A tyrosine followed directly by a proline, in a loop just past a short helix, is the landmark of this site on a bacterial DUF433 domain-containing protein. The binder is a nanobody, numbered sequentially along its chain rather than by an antibody scheme. Every structure and binding effect here is computed, and nothing is measured.

Target: MENSRITFDPARMRGQACIRNLRIPVATVVRCVASRMTMPEILAAYPELEEADIDAALQYAATLTEDRVIPLVQTPS

Starting nanobody: QVQLQESGGGLVMTGGSLRLSCAVSGRTSSIGSVAWFRQAPGKEREFVSGMKLKDGKTYSADSVKDRFTISRDKTKNTVYLQMNSLKPEDTAVYYCAAYEPREDDYSGYYTGKMYWGQGTQVTVSS

Modelled complex:
Amino acid sequence: MENSRITFDPARMRGQACIRNLRIPVATVVRCVASRMTMPEILAAYPELEEADIDAALQYAATLTEDRVIPLVQTPS
Amino acid sequence: QVQLQESGGGLVMTGGSLRLSCAVSGRTSSIGSVAWFRQAPGKEREFVSGMKLKDGKTYSADSVKDRFTISRDKTKNTVYLQMNSLKPEDTAVYYCAAYEPREDDYSGYYTGKMYWGQGTQVTVSS
Repeated sequence: MENSRITFDPARMRGQACIRNLRIPVATVVRCVASRMTMPEILAAYPELEEADIDAALQYAATLTEDRVIPLVQTPS
Repeated sequence: QVQLQESGGGLVMTGGSLRLSCAVSGRTSSIGSVAWFRQAPGKEREFVSGMKLKDGKTYSADSVKDRFTISRDKTKNTVYLQMNSLKPEDTAVYYCAAYEPREDDYSGYYTGKMYWGQGTQVTVSS
């Protein structure tokens, strides 16, 4: 239920959501996926990460998009 | 500074095998993982296989994971790619890369450094 692999520590990375109290923000993992890195490639590039960390980061990021702050390209007239 | 030199490429028949080598030199104690990439003409470079040096865990692209094996000889600072059951679609320049992990900075970007070798050509003929 809860995403226990996502941590918030005010003393770490300015309180950004990070992976398991590592100095690796969720945003870093999301940017890797957005750059089309595959799961094996990310795991090879970040020795501290585990497969479940990547899943957790993506689930957390998906939850954030549910806030529905979607800017309109043009105001309705 | 870290330097990588690939070797072992060449021409091989479909179904054959090759072993590529990546010699890692320089300040190697900071390297956390080593990986192989490949690039065929007209295509984007793609990940092939990688290894975490601390625990030896390996990761491979789905297209090669039952045919290619990455391994390491600590005494020579050398990483190998054993390529078996080669197919014409494996034809590419193969690159070795090394990842030097770093802590992220406060901007939210992971700032690890990646070093690349010069590449070695592998050609698989019918």

At the start, the nanobody's framework and CDR2 rest on the target's helix around Pro40 to Ala44, while CDR3 reaches toward the target's Arg14, Arg23, Thr28 and Tyr46. Each trial is compared with the incumbent, the best design so far.

The way I see it, Y110G in trial 1 is a predicted loss for binding. The nanobody's CDR3 Tyr110 lies against the target's Ile24, Thr28 and Tyr46, and its backbone hydrogen-bonds to Thr28. With glycine there, no dependable pose emerges, suggesting that the starting loop relies on the ring for support.

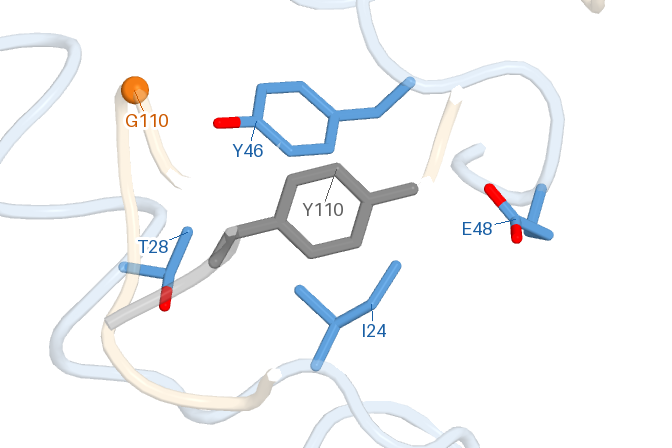
Y110G laid onto the earlier pose beside the target's Ile24, Thr28 and Tyr46, with the old side chain gray, the new one orange and target residues blue. Here and below, any dashes link polar atoms that lie close in one sampled model; the text goes by what most predictions agree on, which may be fewer bonds.

When Y59W is introduced in trial 2, predicted binding is weakened. Tyr59, in CDR2, covers the target's Pro40 and Leu43, and the tryptophan variant cannot be placed with confidence. The larger double ring may fit this small hydrophobic patch poorly.

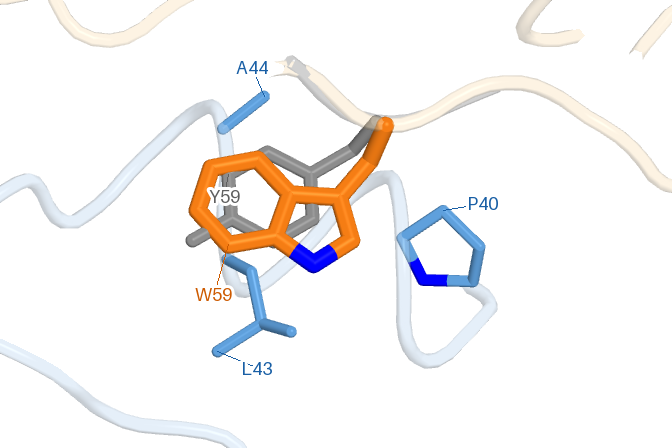
Y59W laid onto the earlier pose, with the target's Pro40, Leu43 and Ala44.

Trial 3 puts S33E on the binder, and expected affinity decreases. Ser33, in CDR1, hydrogen-bonds to the backbone of the target's Ala44. Glutamate is longer and cannot normally donate to a carbonyl, which may be why its pose is uncertain.

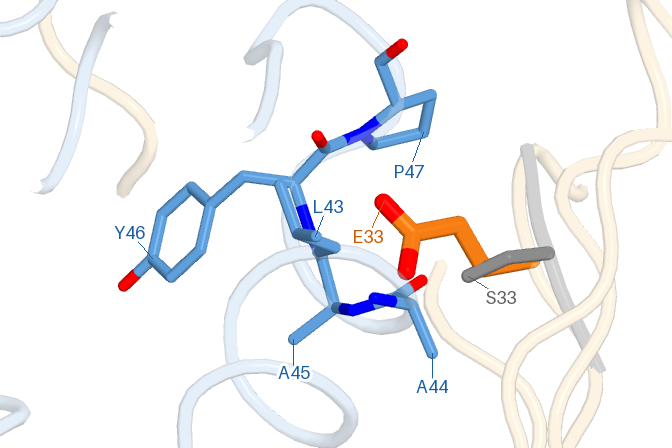
S33E laid onto the earlier pose, with the target's Leu43 through Pro47.

For predicted binding, G50L in trial 4 is detrimental. Gly50, in CDR2, only grazes the target's Ala44, and the leucine variant has no reliable pose. I suspect the helix passes too close to leave room for a bulky side chain.

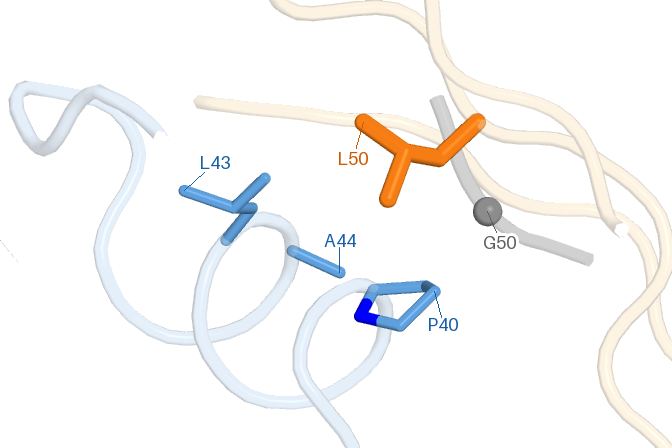
G50L with the target's Pro40, Leu43 and Ala44.

A note on trial 5, S33R: modelled binding goes down. Arginine replaces the serine that bonds to the target's Ala44 backbone, and the docking becomes uncertain. Since both charges fare worse here, size is the likelier problem.

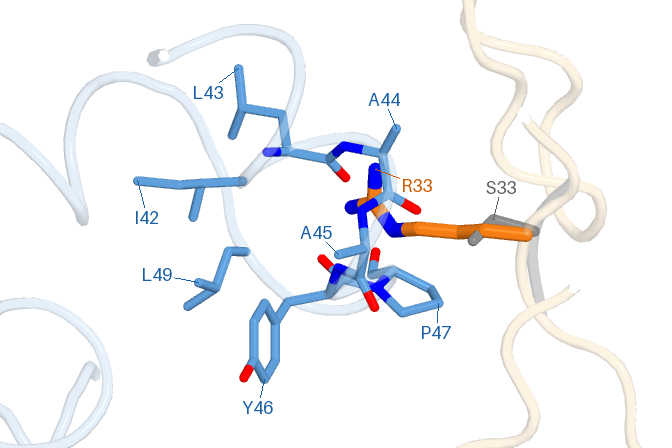
S33R laid onto the earlier pose, with the target's Ala44, Ala45, Tyr46 and Pro47.

Trial 6 concerns Y110E, and computed binding worsens. The ring against the target's Ile24, Thr28 and Tyr46 gives way to a carboxylate, and no convincing complex results. A charge is probably a poor substitute on this largely nonpolar surface.

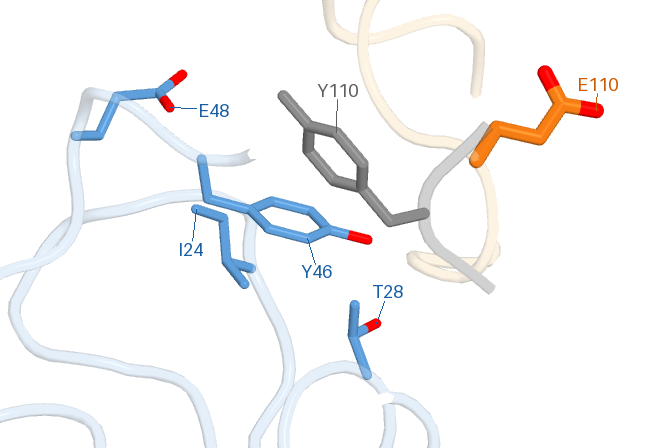
Y110E with the target's Ile24, Thr28, Tyr46 and Glu48.

As I read trial 7, D104K is a loss for predicted binding. Asp104, in CDR3, only brushes the target's Met13 and Arg23, yet lysine leaves the pose unresolved. A positive charge near that arginine could be unfavorable even without close contact.

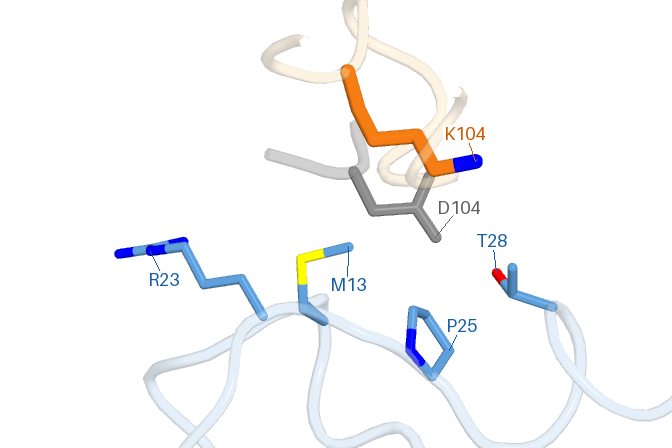
D104K with the target's Met13, Arg23, Pro25 and Thr28.

When G32N goes into the incumbent in trial 8, binding is expected to weaken. Gly32, in CDR1, sits at the edge of the target's Pro47, and the asparagine variant finds no trustworthy placement. So faint a contact does not explain the result.

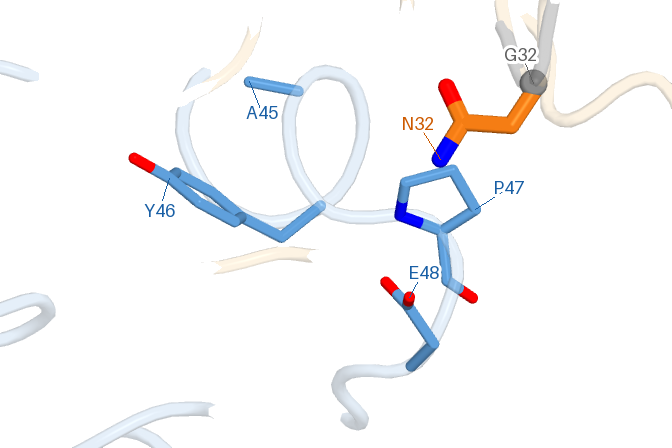
G32N laid onto the earlier pose, with the target's Tyr46, Pro47 and Glu48.

With G112P on the binder in trial 9, predicted affinity increases. Gly112, in CDR3, has no lasting target contact, whereas proline packs against the target's Tyr46. The pose shifts: the nanobody's Tyr110 leaves the target's Thr28 to pack on Arg23 and form a backbone hydrogen bond with it, and the nanobody's Tyr109 stops packing on the target's Arg31. Proline plausibly stiffens the loop while offering a good face to an aromatic ring. G112P is carried forward.

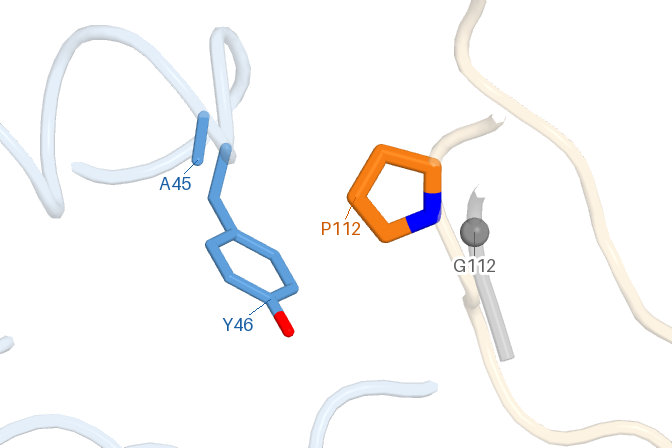
G112P with the target's Ala45 and Tyr46.

For modelled binding, S107T in trial 10 is neutral. Neither serine nor threonine at this CDR3 position holds a target contact, so the extra methyl seems to matter little. The incumbent keeps serine.

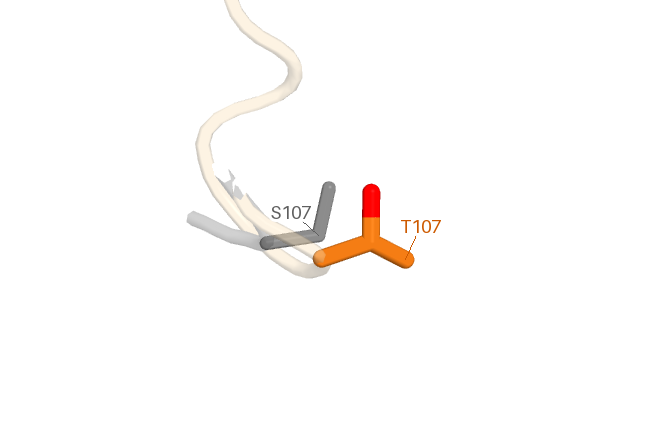
S107T, with no target residue close enough to be drawn.

A note on trial 11, Y99F: predicted binding goes up. In the incumbent, CDR3 Tyr99 rests on the target's Ala44 and Ala45, while phenylalanine rests on Ala45 alone. The nanobody's Tyr106, Gly108 and Tyr109 gain hydrogen bonds to the target's Arg14, Gln16 and Arg31, respectively. The target's Arg23 loses its salt bridge to the nanobody's Glu103 and its backbone bond to Tyr110. Dropping a hydroxyl may suit the alanine surface, though the rearranged loop could matter as much. Y99F joins the incumbent.

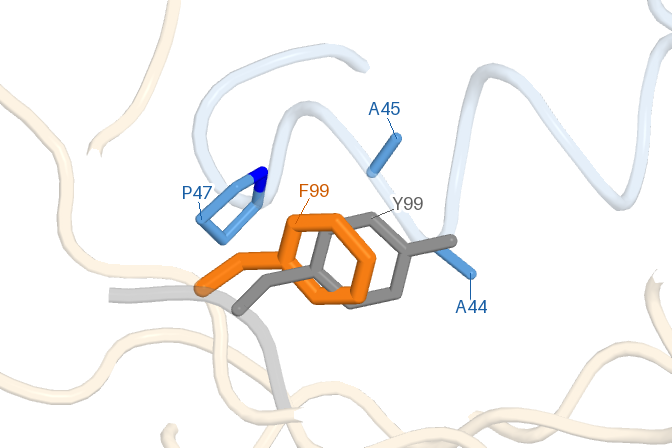
Y99F with the target's Ala44, Ala45 and Pro47.

Trial 12 concerns P112L, and computed binding worsens sharply. Leucine keeps the contact with the target's Tyr46 and adds Ala45, and the nanobody's Glu103 regains its salt bridge to the target's Arg23. However, the backbone bonds to the target's Arg14 and Gln16 disappear, as does the packing of the nanobody's Pro101 on the target's Glu48. I infer that proline's hold on loop shape counts for more than hydrophobic bulk.

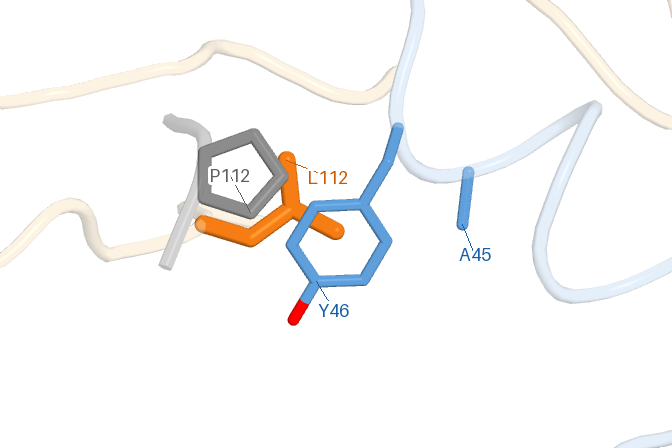
P112L with the target's Ala45 and Tyr46.

To my eye, G108V in trial 13 is a large predicted loss for binding. The backbone of CDR3 Gly108 hydrogen-bonds to the target's Gln16, whereas valine packs on the target's Pro25 and the pose moves. Framework Phe37 gains contacts with the target's helix, but CDR2 Lys52 lets go of the target's Leu43 and Leu49. A branched side chain may be hard to accommodate in this part of the loop.

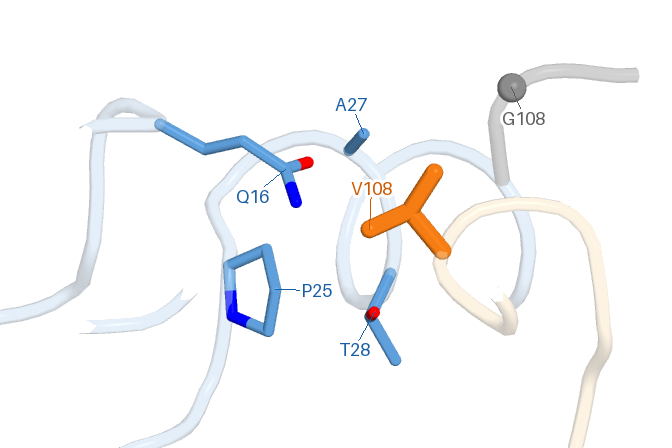
G108V, with the old binder laid onto the new pose, beside the target's Gln16, Pro25 and Thr28.

When Y110G is introduced into the Y99F/G112P incumbent in trial 14, predicted binding is improved. Here Tyr110 lies on the target's Arg23, Ile24 and Tyr46 and hydrogen-bonds to Glu48, while glycine only skims the area. The nanobody's Asp105 now packs on the target's Arg12 and bonds to its Met13 backbone, and the backbone of the nanobody's Tyr109 bonds to the target's Thr28. The hydrogen bonds to the target's Arg14, Gln16 and Arg31 are lost.

This substitution hurt in trial 1, so its effect depends on the background. Perhaps, with Phe99 and Pro112 in place, the loop no longer needs the ring's support and settles better without it. Y110G is kept.

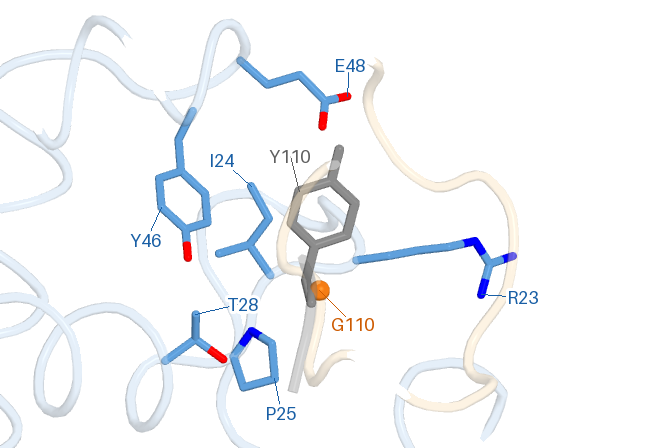
Y110G with the target's Arg23, Ile24, Pro25, Thr28, Tyr46 and Glu48.

With Y109L on the binder in trial 15, expected affinity falls steeply. The backbone of CDR3 Tyr109 bonds to the target's Thr28, while leucine merely grazes the target's Arg31. The nanobody's Asp105 also loses its hold on the target's Arg12 and Met13, and new contacts with the target's Ala44 and Tyr46 do not compensate. Leucine has the same backbone, so tyrosine's ring presumably helps position the loop.

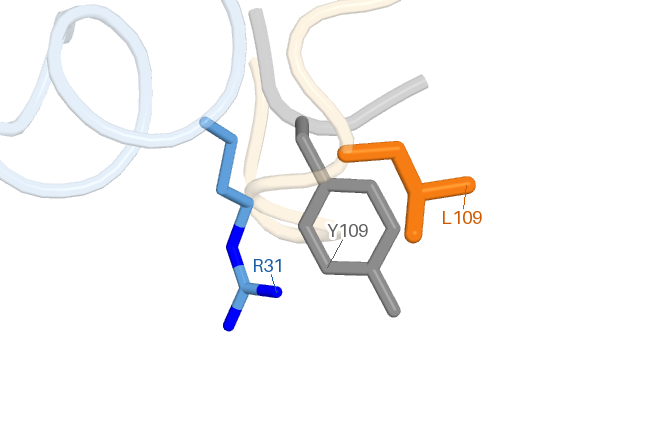
Y109L, with the old binder laid onto the new pose, beside the target's Arg31.

For predicted binding, Y59L in trial 16 is strongly detrimental. Replacing the CDR2 ring that covers the target's Pro40 and Leu43 leaves no credible pose. With tryptophan also worse earlier, the patch seems to favor tyrosine's particular shape over hydrophobicity alone.

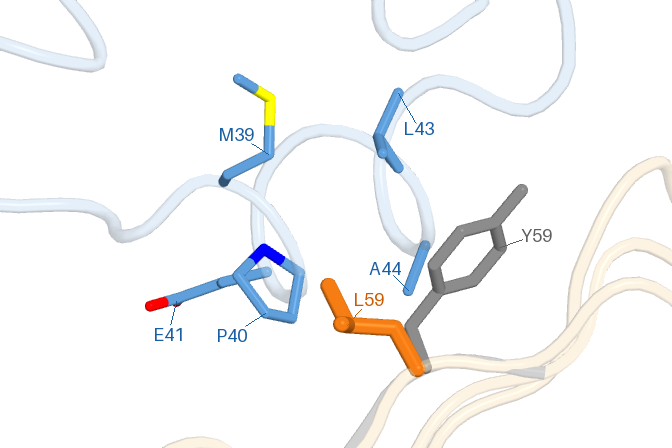
Y59L laid onto the earlier pose, with the target's Pro40, Leu43 and Ala44.

A note on trial 17, S107T in the newer background: modelled binding stays put. Again neither side chain makes a persistent target contact, and serine remains.

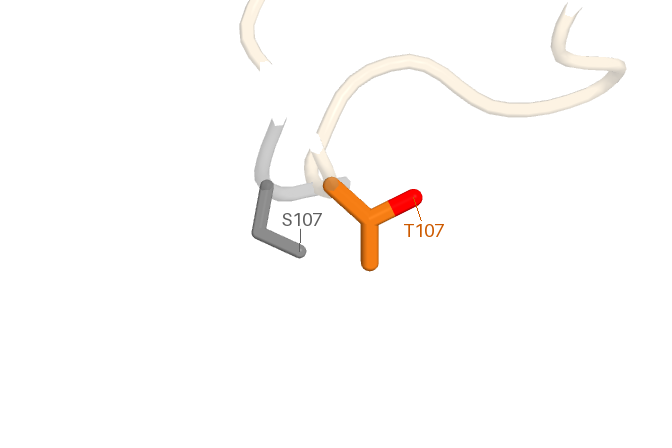
S107T, with no target residue near enough to show.

The best design overall is Y99F/Y110G/G112P, which has a confidently modelled interface and is predicted to bind far better than the start.

Final nanobody: QVQLQESGGGLVMTGGSLRLSCAVSGRTSSIGSVAWFRQAPGKEREFVSGMKLKDGKTYSADSVKDRFTISRDKTKNTVYLQMNSLKPEDTAVYYCAAFEPREDDYSGYGTPKMYWGQGTQVTVSS

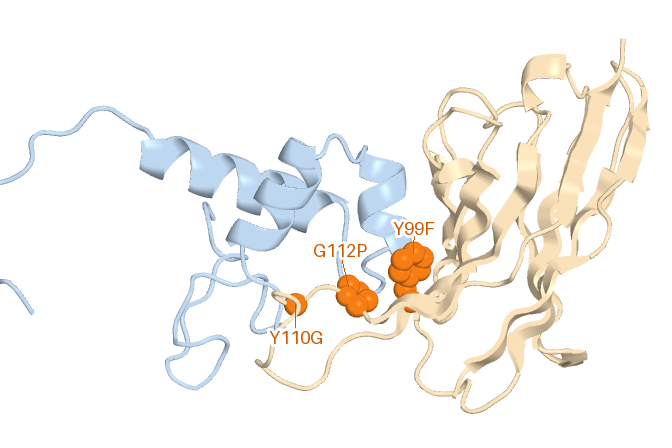
The final complex, with the target pale blue, the binder pale orange and side chains that differ from the start as orange spheres.

So what does this target want? The predictions favor aromatic cover for its helix, with the nanobody's Phe47 on Pro40, Glu41 and Ala44, Tyr59 on Pro40 and Leu43, and Phe99 on Ala45. They favor a small hydrogen-bonding serine at binder position 33, against the target's Ala44 backbone. The nanobody's Lys52 and Pro101, neither of which was varied, pack on the target's Pro47, and Lys52 also bonds to the target's Leu49 backbone.

Against the target's Tyr46, the predictions favor proline at binder position 112, alongside Thr111, which packs and hydrogen-bonds there. The nanobody's Asp105 supplies an acid for the target's Arg23 while engaging Arg12 and Met13, and the nanobody's Tyr109 holds the target's Thr28 through its backbone. Glycine at binder position 110 is favored in the Y99F/G112P background but not in the starting one, and position 107 accepts serine or threonine.

On the binder, the predictions argue against replacing the glycines at 32, 50 and 108 with larger residues, long charged side chains at 33, lysine at 104, glutamate at 110 in the starting loop, tryptophan at 59, and leucine at 59, 109 or 112.